Mutational study of a nanobody against a PqqD family protein

The starting design is a 113-residue nanobody (VHH), modeled with its CDR2 lying against strands and helices of a PqqD family protein from Actinomycetaceae.

Target sequence: MFSRKKNTGGVEGLKLSPSVSVIEGEQGTVLFDARRGEYYQVNELGLLIVRALAEGEDFASIVNRIVAAYEVTPQTATEDVTNFLLQVKDLGVVE

Starting nanobody: DVQLQASGGGSVQAGGSLRLSCVASQNVSSFNEWGWYRQVPGSQRERVALIASLLIHLAGSVEGRFTISRDNAKNSIYLQMNNLKPEDSAVYYCRATGDSAYWGQGTQVTVSS

Predicted structure:
Amino acid sequence: MFSRKKNTGGVEGLKLSPSVSVIEGEQGTVLFDARRGEYYQVNELGLLIVRALAEGEDFASIVNRIVAAYEVTPQTATEDVTNFLLQVKDLGVVE
Amino acid sequence: DVQLQASGGGSVQAGGSLRLSCVASQNVSSFNEWGWYRQVPGSQRERVALIASLLIHLAGSVEGRFTISRDNAKNSIYLQMNNLKPEDSAVYYCRATGDSAYWGQGTQVTVSS
């Protein structure tokens, strides 16, 4: 069903903060915020979202990529991406 | 009606370890975020650790010493605290967020030098 667009509430147009970098290691991938001195561990899906933002992809493109890569509905992918972006916005990882 | 029960606090010497537990009265899958917070008298409650479906965060002051984990089968989260320091002494609270935010009762951690 695709008759309504979910209100993303300020998550469209977000981009990775210039102070945040992706660090790949043996125990997984972390985001490092050099301005705050903070580390964030993300799983594979979180990393997909972060890298897509770094590449300049918009919200709809990220959702479509998740739908194609995972067997989930567009509504579920939209909710997951929205929740993640709000969490990392609150942490200052995206802006 | 959701209730969170925190436990595992106590007194230890510096360098020691404690494991905090927080059990929810309802299914853990109904929450999208869990966390541990701590507070000393006269200060604001501060976030120590957060666990969500796509992300884990630990405050810089506890990085490398504390680990947060989740056991969905037991409706629980845990905070493993290693190499404890006197400045880690506080009341620790668990928090879960779903349709609303819920707080557990605190559990006291006291670290003596």

Every structure and every effect on binding here is a computational prediction, not a measurement. Numbering runs sequentially along each chain and follows no antibody scheme.

Binder Leu54 and Ile56 make backbone-to-backbone hydrogen bonds with target Asn43 and Gln41, respectively, and the backbone of binder Ser53 also bonds to Asn43. Leu54 rests against target Asn43, Leu45, Gly46 and Phe84, while its neighbor Leu55 meets target Phe84 and Leu91. Binder His57 hydrogen-bonds to target Glu38 and leans on target Tyr40. Mutations always refer to the binder, and each candidate is built from the incumbent, the best design so far.

1. The prediction for N32I is affinity-reducing. Asn32, in CDR1, only grazes target Asn83 and Gln87, and the isoleucine variant cannot be placed reliably, so the contacts do not explain the loss. The starting design remains the incumbent.

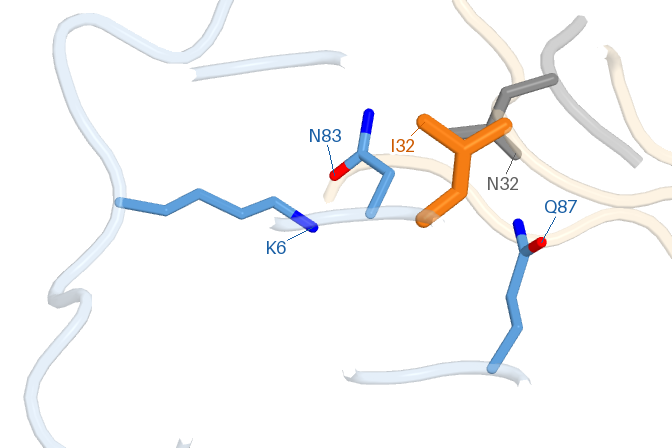
N32I, with the old side chain in gray, the new one in orange, and target Lys6, Asn83 and Gln87 in blue. Only one of the repeated predictions is pictured each time, with dashes for its possible hydrogen bonds; the description keeps to bonds found in a majority of the models.

2. The modeled interaction of the L54R/L55V/A59N variant loses much of the incumbent's strength. Both leucines lie against target Phe84 beforehand, while Ala59 only brushes target Glu38. No dependable pose emerges afterward. Putting a charge and a shorter side chain on a hydrophobic patch is a plausible cause, though no mutation is isolated.

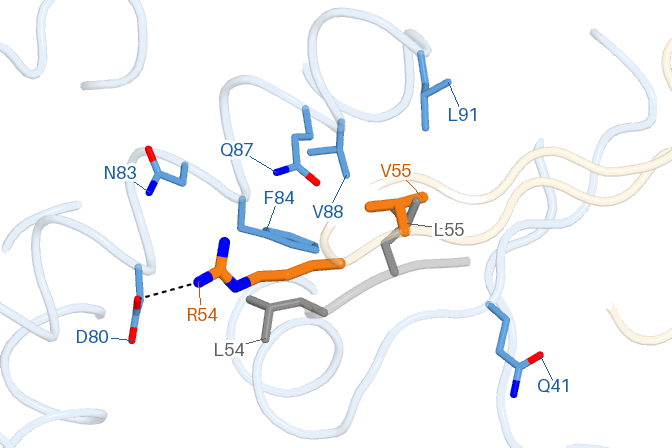
L54R and L55V near target Asp80, Phe84, Gln87 and Leu91.

3. When W34L/L54M/H57N is modeled, the complex is stabilized, and this candidate becomes the incumbent. Flexible Met54 keeps the backbone bond to target Asn43 and trades contact with target Gly46 for Asp80. Asn57 preserves the histidine's contacts and adds a hydrogen bond to the backbone of target Tyr39. Position 34 makes no lasting contact in either form. Elsewhere, framework Arg47 gains a salt bridge with target Glu38, and binder Leu55 and Glu63 reach target Tyr40 and Tyr39, respectively. The credit belongs to the set.

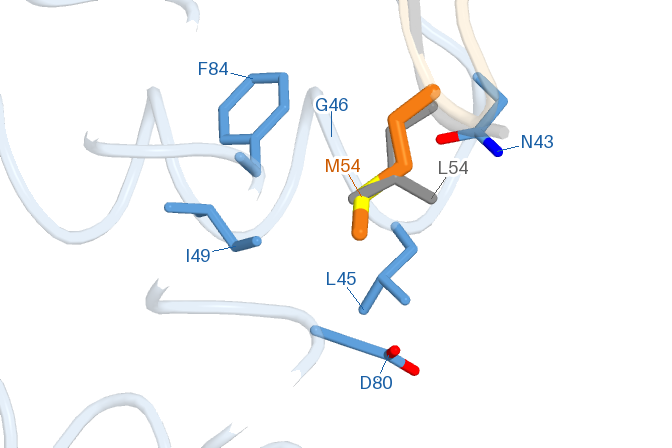
L54M among target Asn43, Leu45, Gly46, Ile49, Asp80 and Phe84.

4. With A52G in place, the binder is predicted to outbind the incumbent. This CDR2 position skims target Gln87 before and after, but other contacts change: binder Asn32, Glu33 and Met54 now meet target Leu86, Gln87 and Ile49, respectively, while binder Glu63 leaves target Tyr39. Removing the methyl group may let the loops settle closer. Gly52 is carried forward.

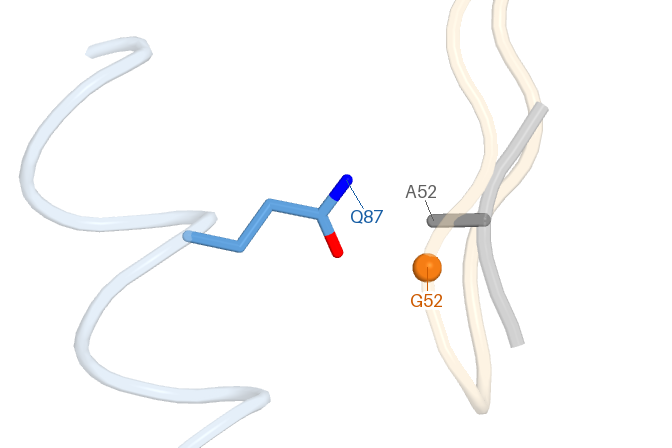
A52G beside target Gln87.

5. When E33H is introduced into the incumbent, computed binding is weakened. Glu33, in CDR1, hydrogen-bonds to target Gln87 despite the nearby negative charge of target Asp90. Histidine stays against Gln87 without that bond, and binder Asn32, Met54 and Leu55 lose touch with target Leu86, Ile49 and Phe84, respectively. The bond seems worth more than relief from repulsion.

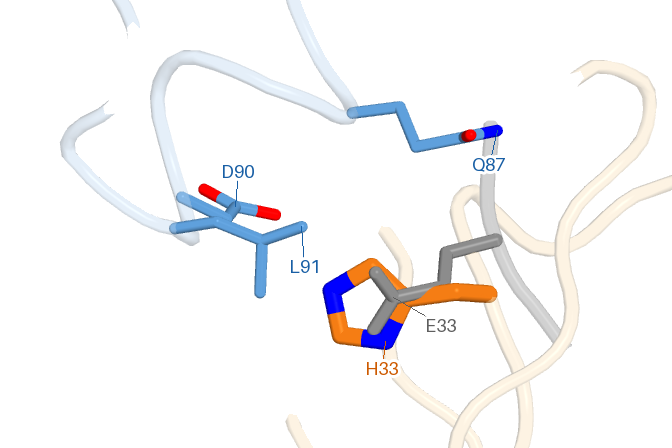
E33H with target Gln87, Asp90 and Leu91.

6. The prediction for N32I, now on the updated incumbent, is affinity-enhancing. Here Asn32 already rests on target Asn83 and Leu86, and isoleucine instead contacts target Lys6, Leu86 and Gln87. The contrast with candidate 1 suggests that a hydrophobic side chain pays off only once this position is within reach of Leu86. Ile32 is kept.

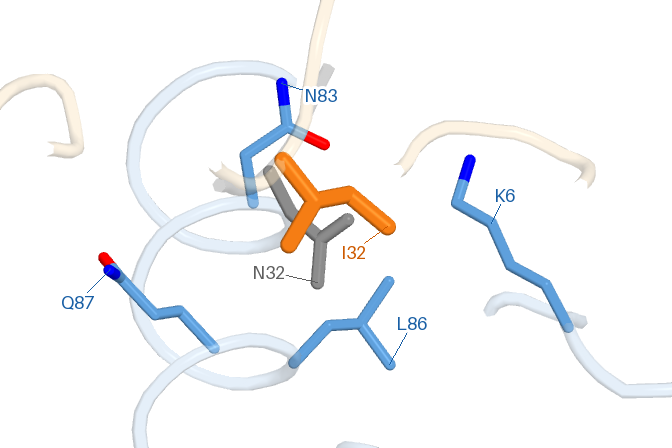
N32I with target Lys6, Asn83, Leu86 and Gln87.

7. The predicted interaction of the E33F/L55V variant is far weaker than the incumbent's. Phe33 touches target Gln87 and Leu91 but cannot supply the glutamate's hydrogen bond, and Val55 exchanges target Phe84 for Val88. The pose shifts, pulling binder Ile32 off target Leu86 and Gln87. New hydrogen bonds, including backbone pairings of binder Leu58 and Gly60 with target Tyr39 and Gly37, evidently do not compensate.

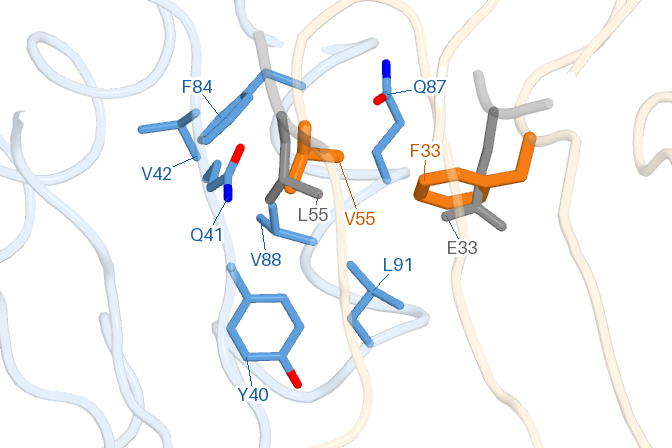
L55V and E33F with target Tyr40, Val42, Phe84, Gln87, Val88 and Leu91.

8. When E33Y is modeled, the complex is destabilized. Tyrosine lies against target Gln87 and Asp90 and moves the hydrogen bond from the former to the latter, while binder Leu50 gains contact with target Leu91. As with histidine, losing the bond to Gln87 appears to outweigh the gains.

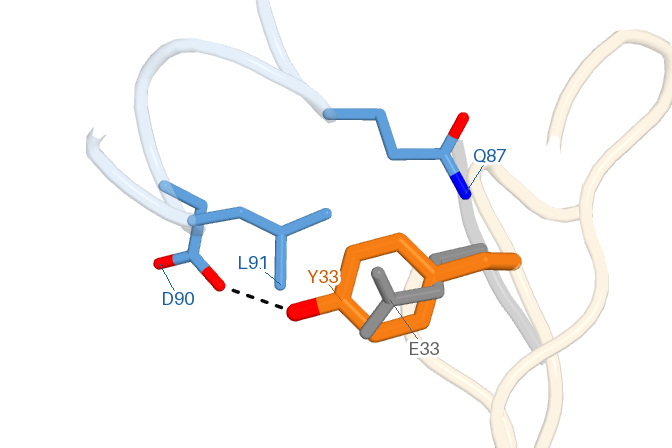
E33Y beside target Gln87, Asp90 and Leu91.

9. With I51N/S53R/D99N in place, the binder is expected to fall far short of the incumbent. Ile51 and the CDR3 residue Asp99 have only glancing contacts beforehand, whereas the Ser53 backbone bonds to target Asn43. The variant has no trustworthy pose. A bulky arginine or the loss of hydrophobic Ile51 could distort CDR2, but this is conjecture.

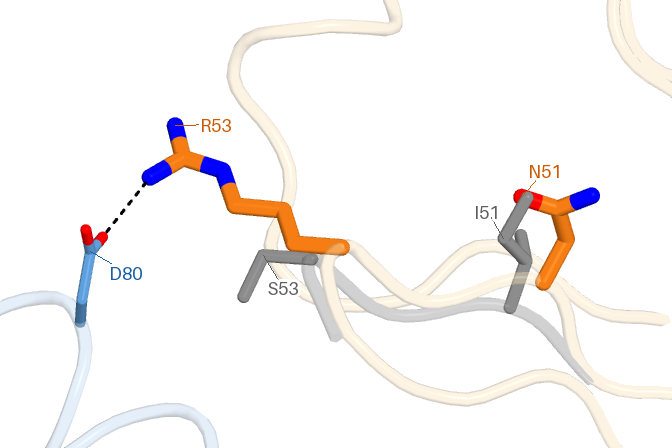
S53R and I51N with target Asp80.

10. When G52Q/D99Y is introduced, predicted binding is greatly weakened. The original residues lie at the fringe of target Gln87 and Lys6, respectively, and the variant's placement is uncertain. Crowding at position 52 would fit the earlier benefit of glycine, although Tyr99 may contribute.

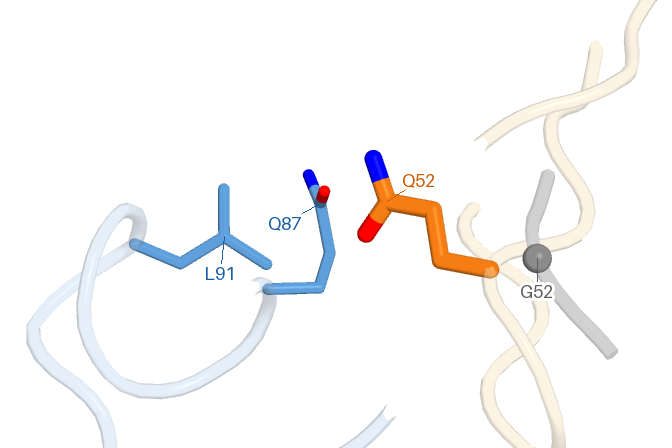
G52Q near target Gln87 and Leu91.

11. L55I is computed to be affinity-reducing. Leu55 spans target Tyr40 and Val42 on the strand and Phe84, Gln87 and Leu91 on the helix. Isoleucine retains all but Leu91. Since the two side chains are isomers, shape probably matters here as well as hydrophobicity.

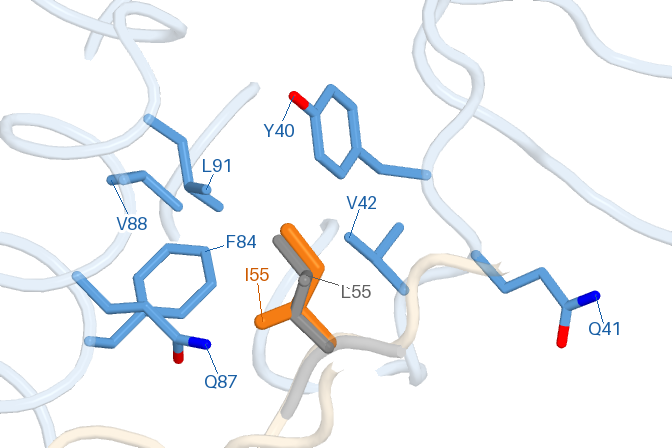
L55I among target Tyr40, Val42, Phe84, Gln87 and Leu91.

12. The modeled interaction of the S30P/G52M variant loses a great deal of strength. Pro30 gives up the serine's faint contact with target Asn83, while Met52 presses on target Gln87. Binder Glu33 loses its bond to that glutamine, and binder Ile32 leaves target Leu86 and Gln87. Methionine may wedge CDR1 away, or proline may reshape it. The extra backbone pairings of candidate 7 return, again without rescuing the design.

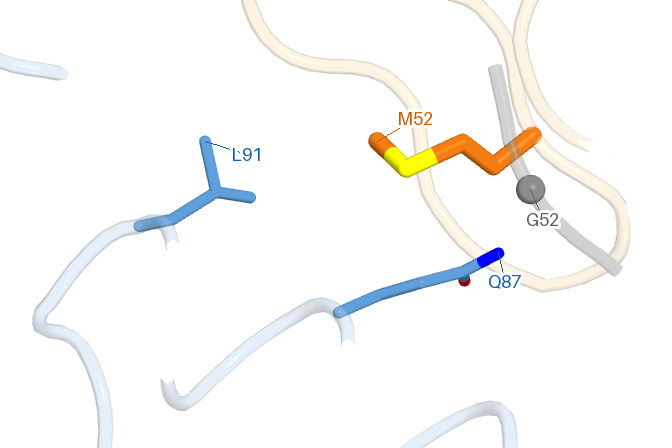
G52M near target Gln87 and Leu91.

13. When E33S/M54F/N57Y is modeled, the complex is strongly destabilized. Ser33 lacks the hydrogen bond to target Gln87, Phe54 loses target Gly46 and Ile49, and Tyr57 still bonds to target Glu38 but not to the Tyr39 backbone. Any of these losses could matter. They come despite new links from binder Arg47 to target Leu91 and from the binder's Leu55 backbone to Gln87.

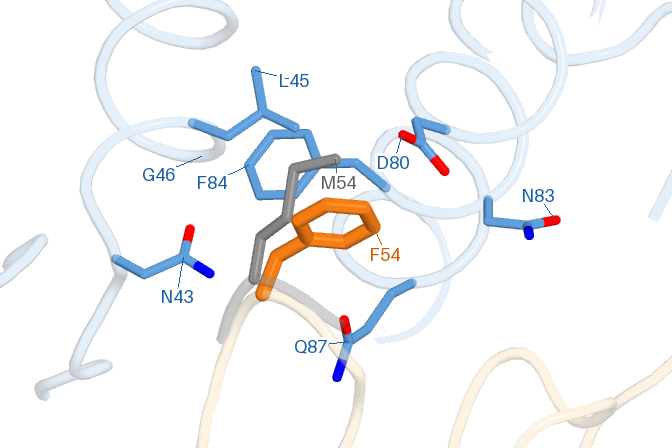
M54F with target Asn43, Leu45, Gly46, Asp80 and Phe84.

14. With I32K in place, the binder is predicted to underperform the incumbent. Lysine keeps target Leu86 and Gln87, loses target Lys6 and forms a salt bridge with target Asp90, which is no longer close to binder Glu33. The charges look better matched, but a salt bridge at the edge of an interface may be worth less than isoleucine's nonpolar fit.

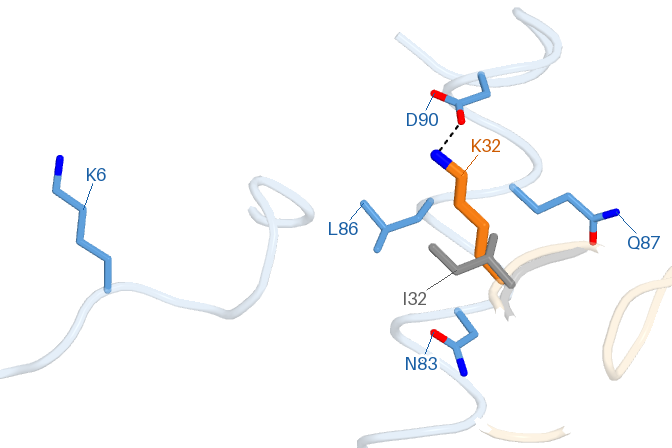
I32K with target Lys6, Leu86, Gln87 and Asp90.

15. When M54I/L55H/I56L is introduced, computed binding drops sharply. These mutations replace the center of the interface, including both residues that contact target Phe84 and the one paired with the backbone of target Gln41. No reliable pose results. Polar histidine in the hydrophobic site of Leu55 is one suspect, and branching near the backbone at position 54 is another.

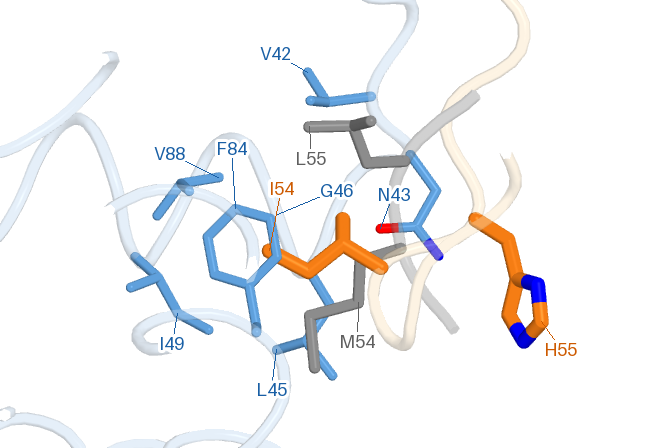
M54I and L55H laid onto the incumbent's pose, with target Val42, Asn43, Ile49 and Phe84.

16. The prediction for I32V/M54R/N57H is strongly affinity-reducing. Val32 stays against target Leu86 and Gln87. Arg54 gains a salt bridge with target Asp80 but loses target Ile49, and His57 lacks the bond to the backbone of target Tyr39. The salt bridge from binder Arg47 to target Glu38 also disappears, so the new charge pair comes with several possible costs.

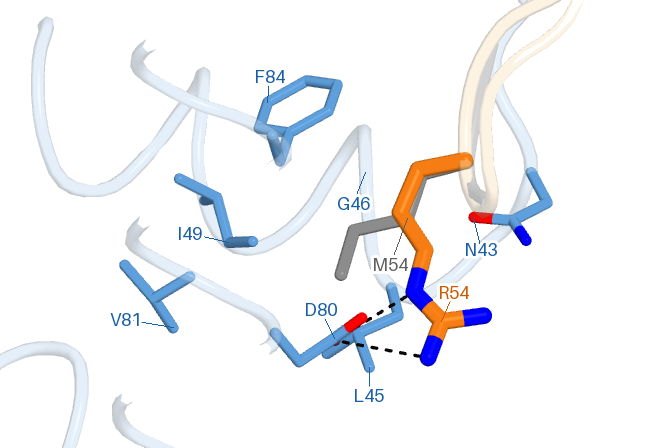
M54R among target Asn43, Leu45, Ile49, Asp80 and Phe84.

17. The computed interaction of the I32N/E33D/S53N variant is much weaker than the incumbent's. Asn32 scarcely reaches target Leu86 and Gln87, the shorter Asp33 no longer bonds to Gln87, and Asn53 loses the backbone bond to target Asn43. Binder Leu50 picks up target Leu91, but both loops appear to loosen their hold.

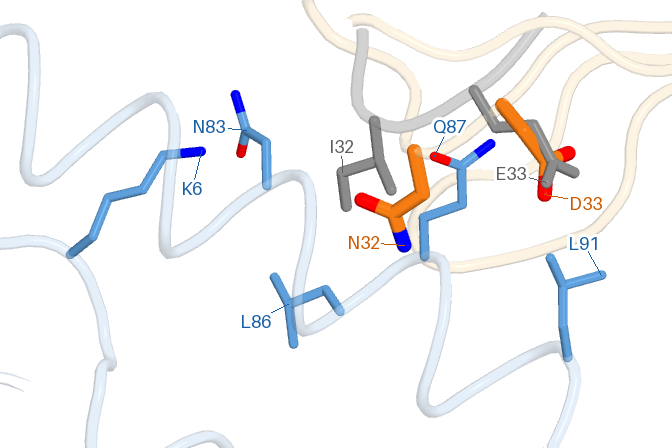
I32N and E33D with target Lys6, Asn83, Leu86, Gln87 and Leu91.

18. When M54A/L55N/L58I is modeled, the complex is severely destabilized, and its arrangement becomes uncertain. In the incumbent, Leu58 only brushes target Glu38, whereas Met54 and Leu55 cover the patch around target Phe84. Shrinking one of that pair and making the other polar is the likelier cause.

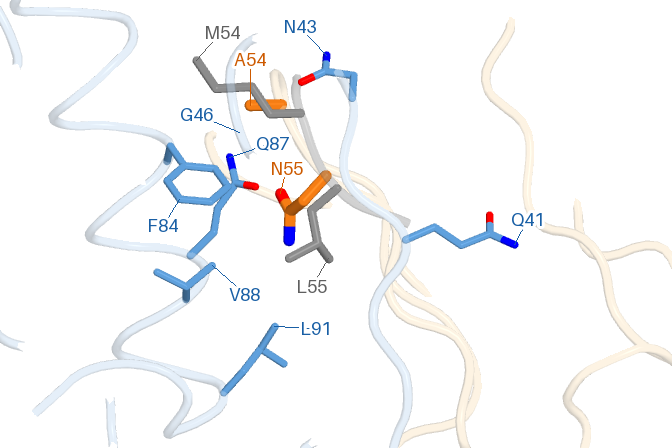
M54A and L55N near target Asn43, Gly46, Phe84 and Leu91.

19. With V28I/F31L in place, the binder is predicted to outbind the incumbent, and both CDR1 mutations are kept. Before and after, position 28 has no persistent target contact and position 31 just grazes target Asn83. Binder Glu33 is no longer close to the like-charged target Asp90, which may reflect a small loop adjustment. Direct contacts do not explain the gain.

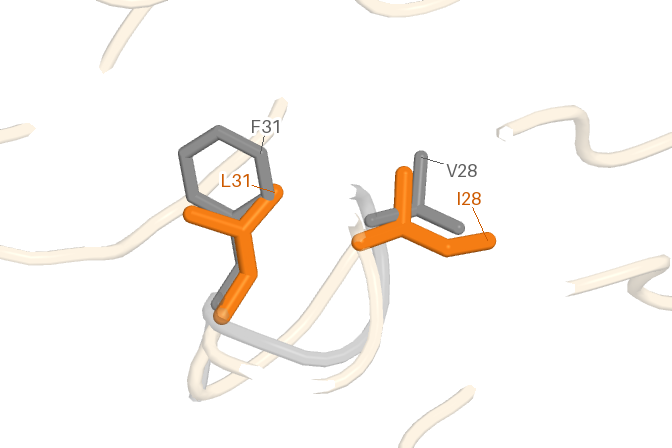
F31L and V28I, with no target residue near enough to draw.

Candidate 19 is the best design overall, carrying V28I/F31L/N32I/W34L/A52G/L54M/H57N. It is predicted to bind far better than the starting design, and its interface is modeled with confidence.

Final nanobody: DVQLQASGGGSVQAGGSLRLSCVASQNISSLIELGWYRQVPGSQRERVALIGSMLINLAGSVEGRFTISRDNAKNSIYLQMNNLKPEDSAVYYCRATGDSAYWGQGTQVTVSS

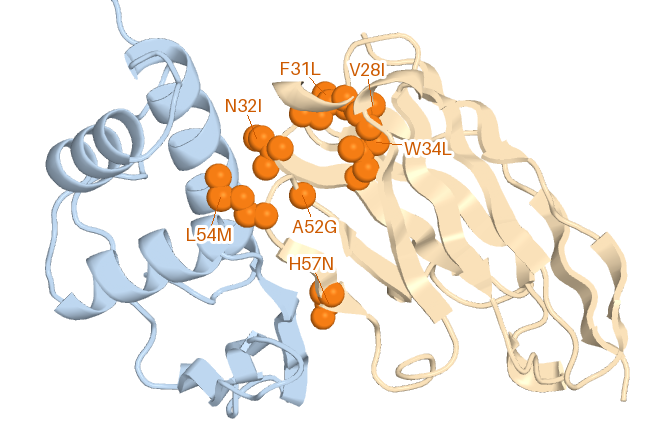
The whole final complex, with the target in pale blue, the binder in pale orange and the side chains that differ from the start as orange spheres.

Against this target, the predictions favor a CDR2 whose backbone at positions 53, 54 and 56 bonds to target Asn43 and Gln41, with well-fitted hydrophobic side chains around target Phe84. On the binder, leucine is preferred to isoleucine at 55. Flexible methionine at 54 and compact, polar asparagine at 57 belong to the favored set, though neither is tested alone. Binder Asn57 and Arg47 engage target Glu38, and Asn57 also bonds to the backbone of target Tyr39.

Along the helix, the predictions favor binder Glu33 for its hydrogen bond to target Gln87, a minimal glycine at 52, and isoleucine at 32 once that position can reach target Leu86. They disfavor every tested replacement of Glu33, as well as combinations that add bulk at 52 or put polar or charged residues at 54 and 55. They also argue against adding a salt bridge or hydrogen bond at the expense of these established contacts.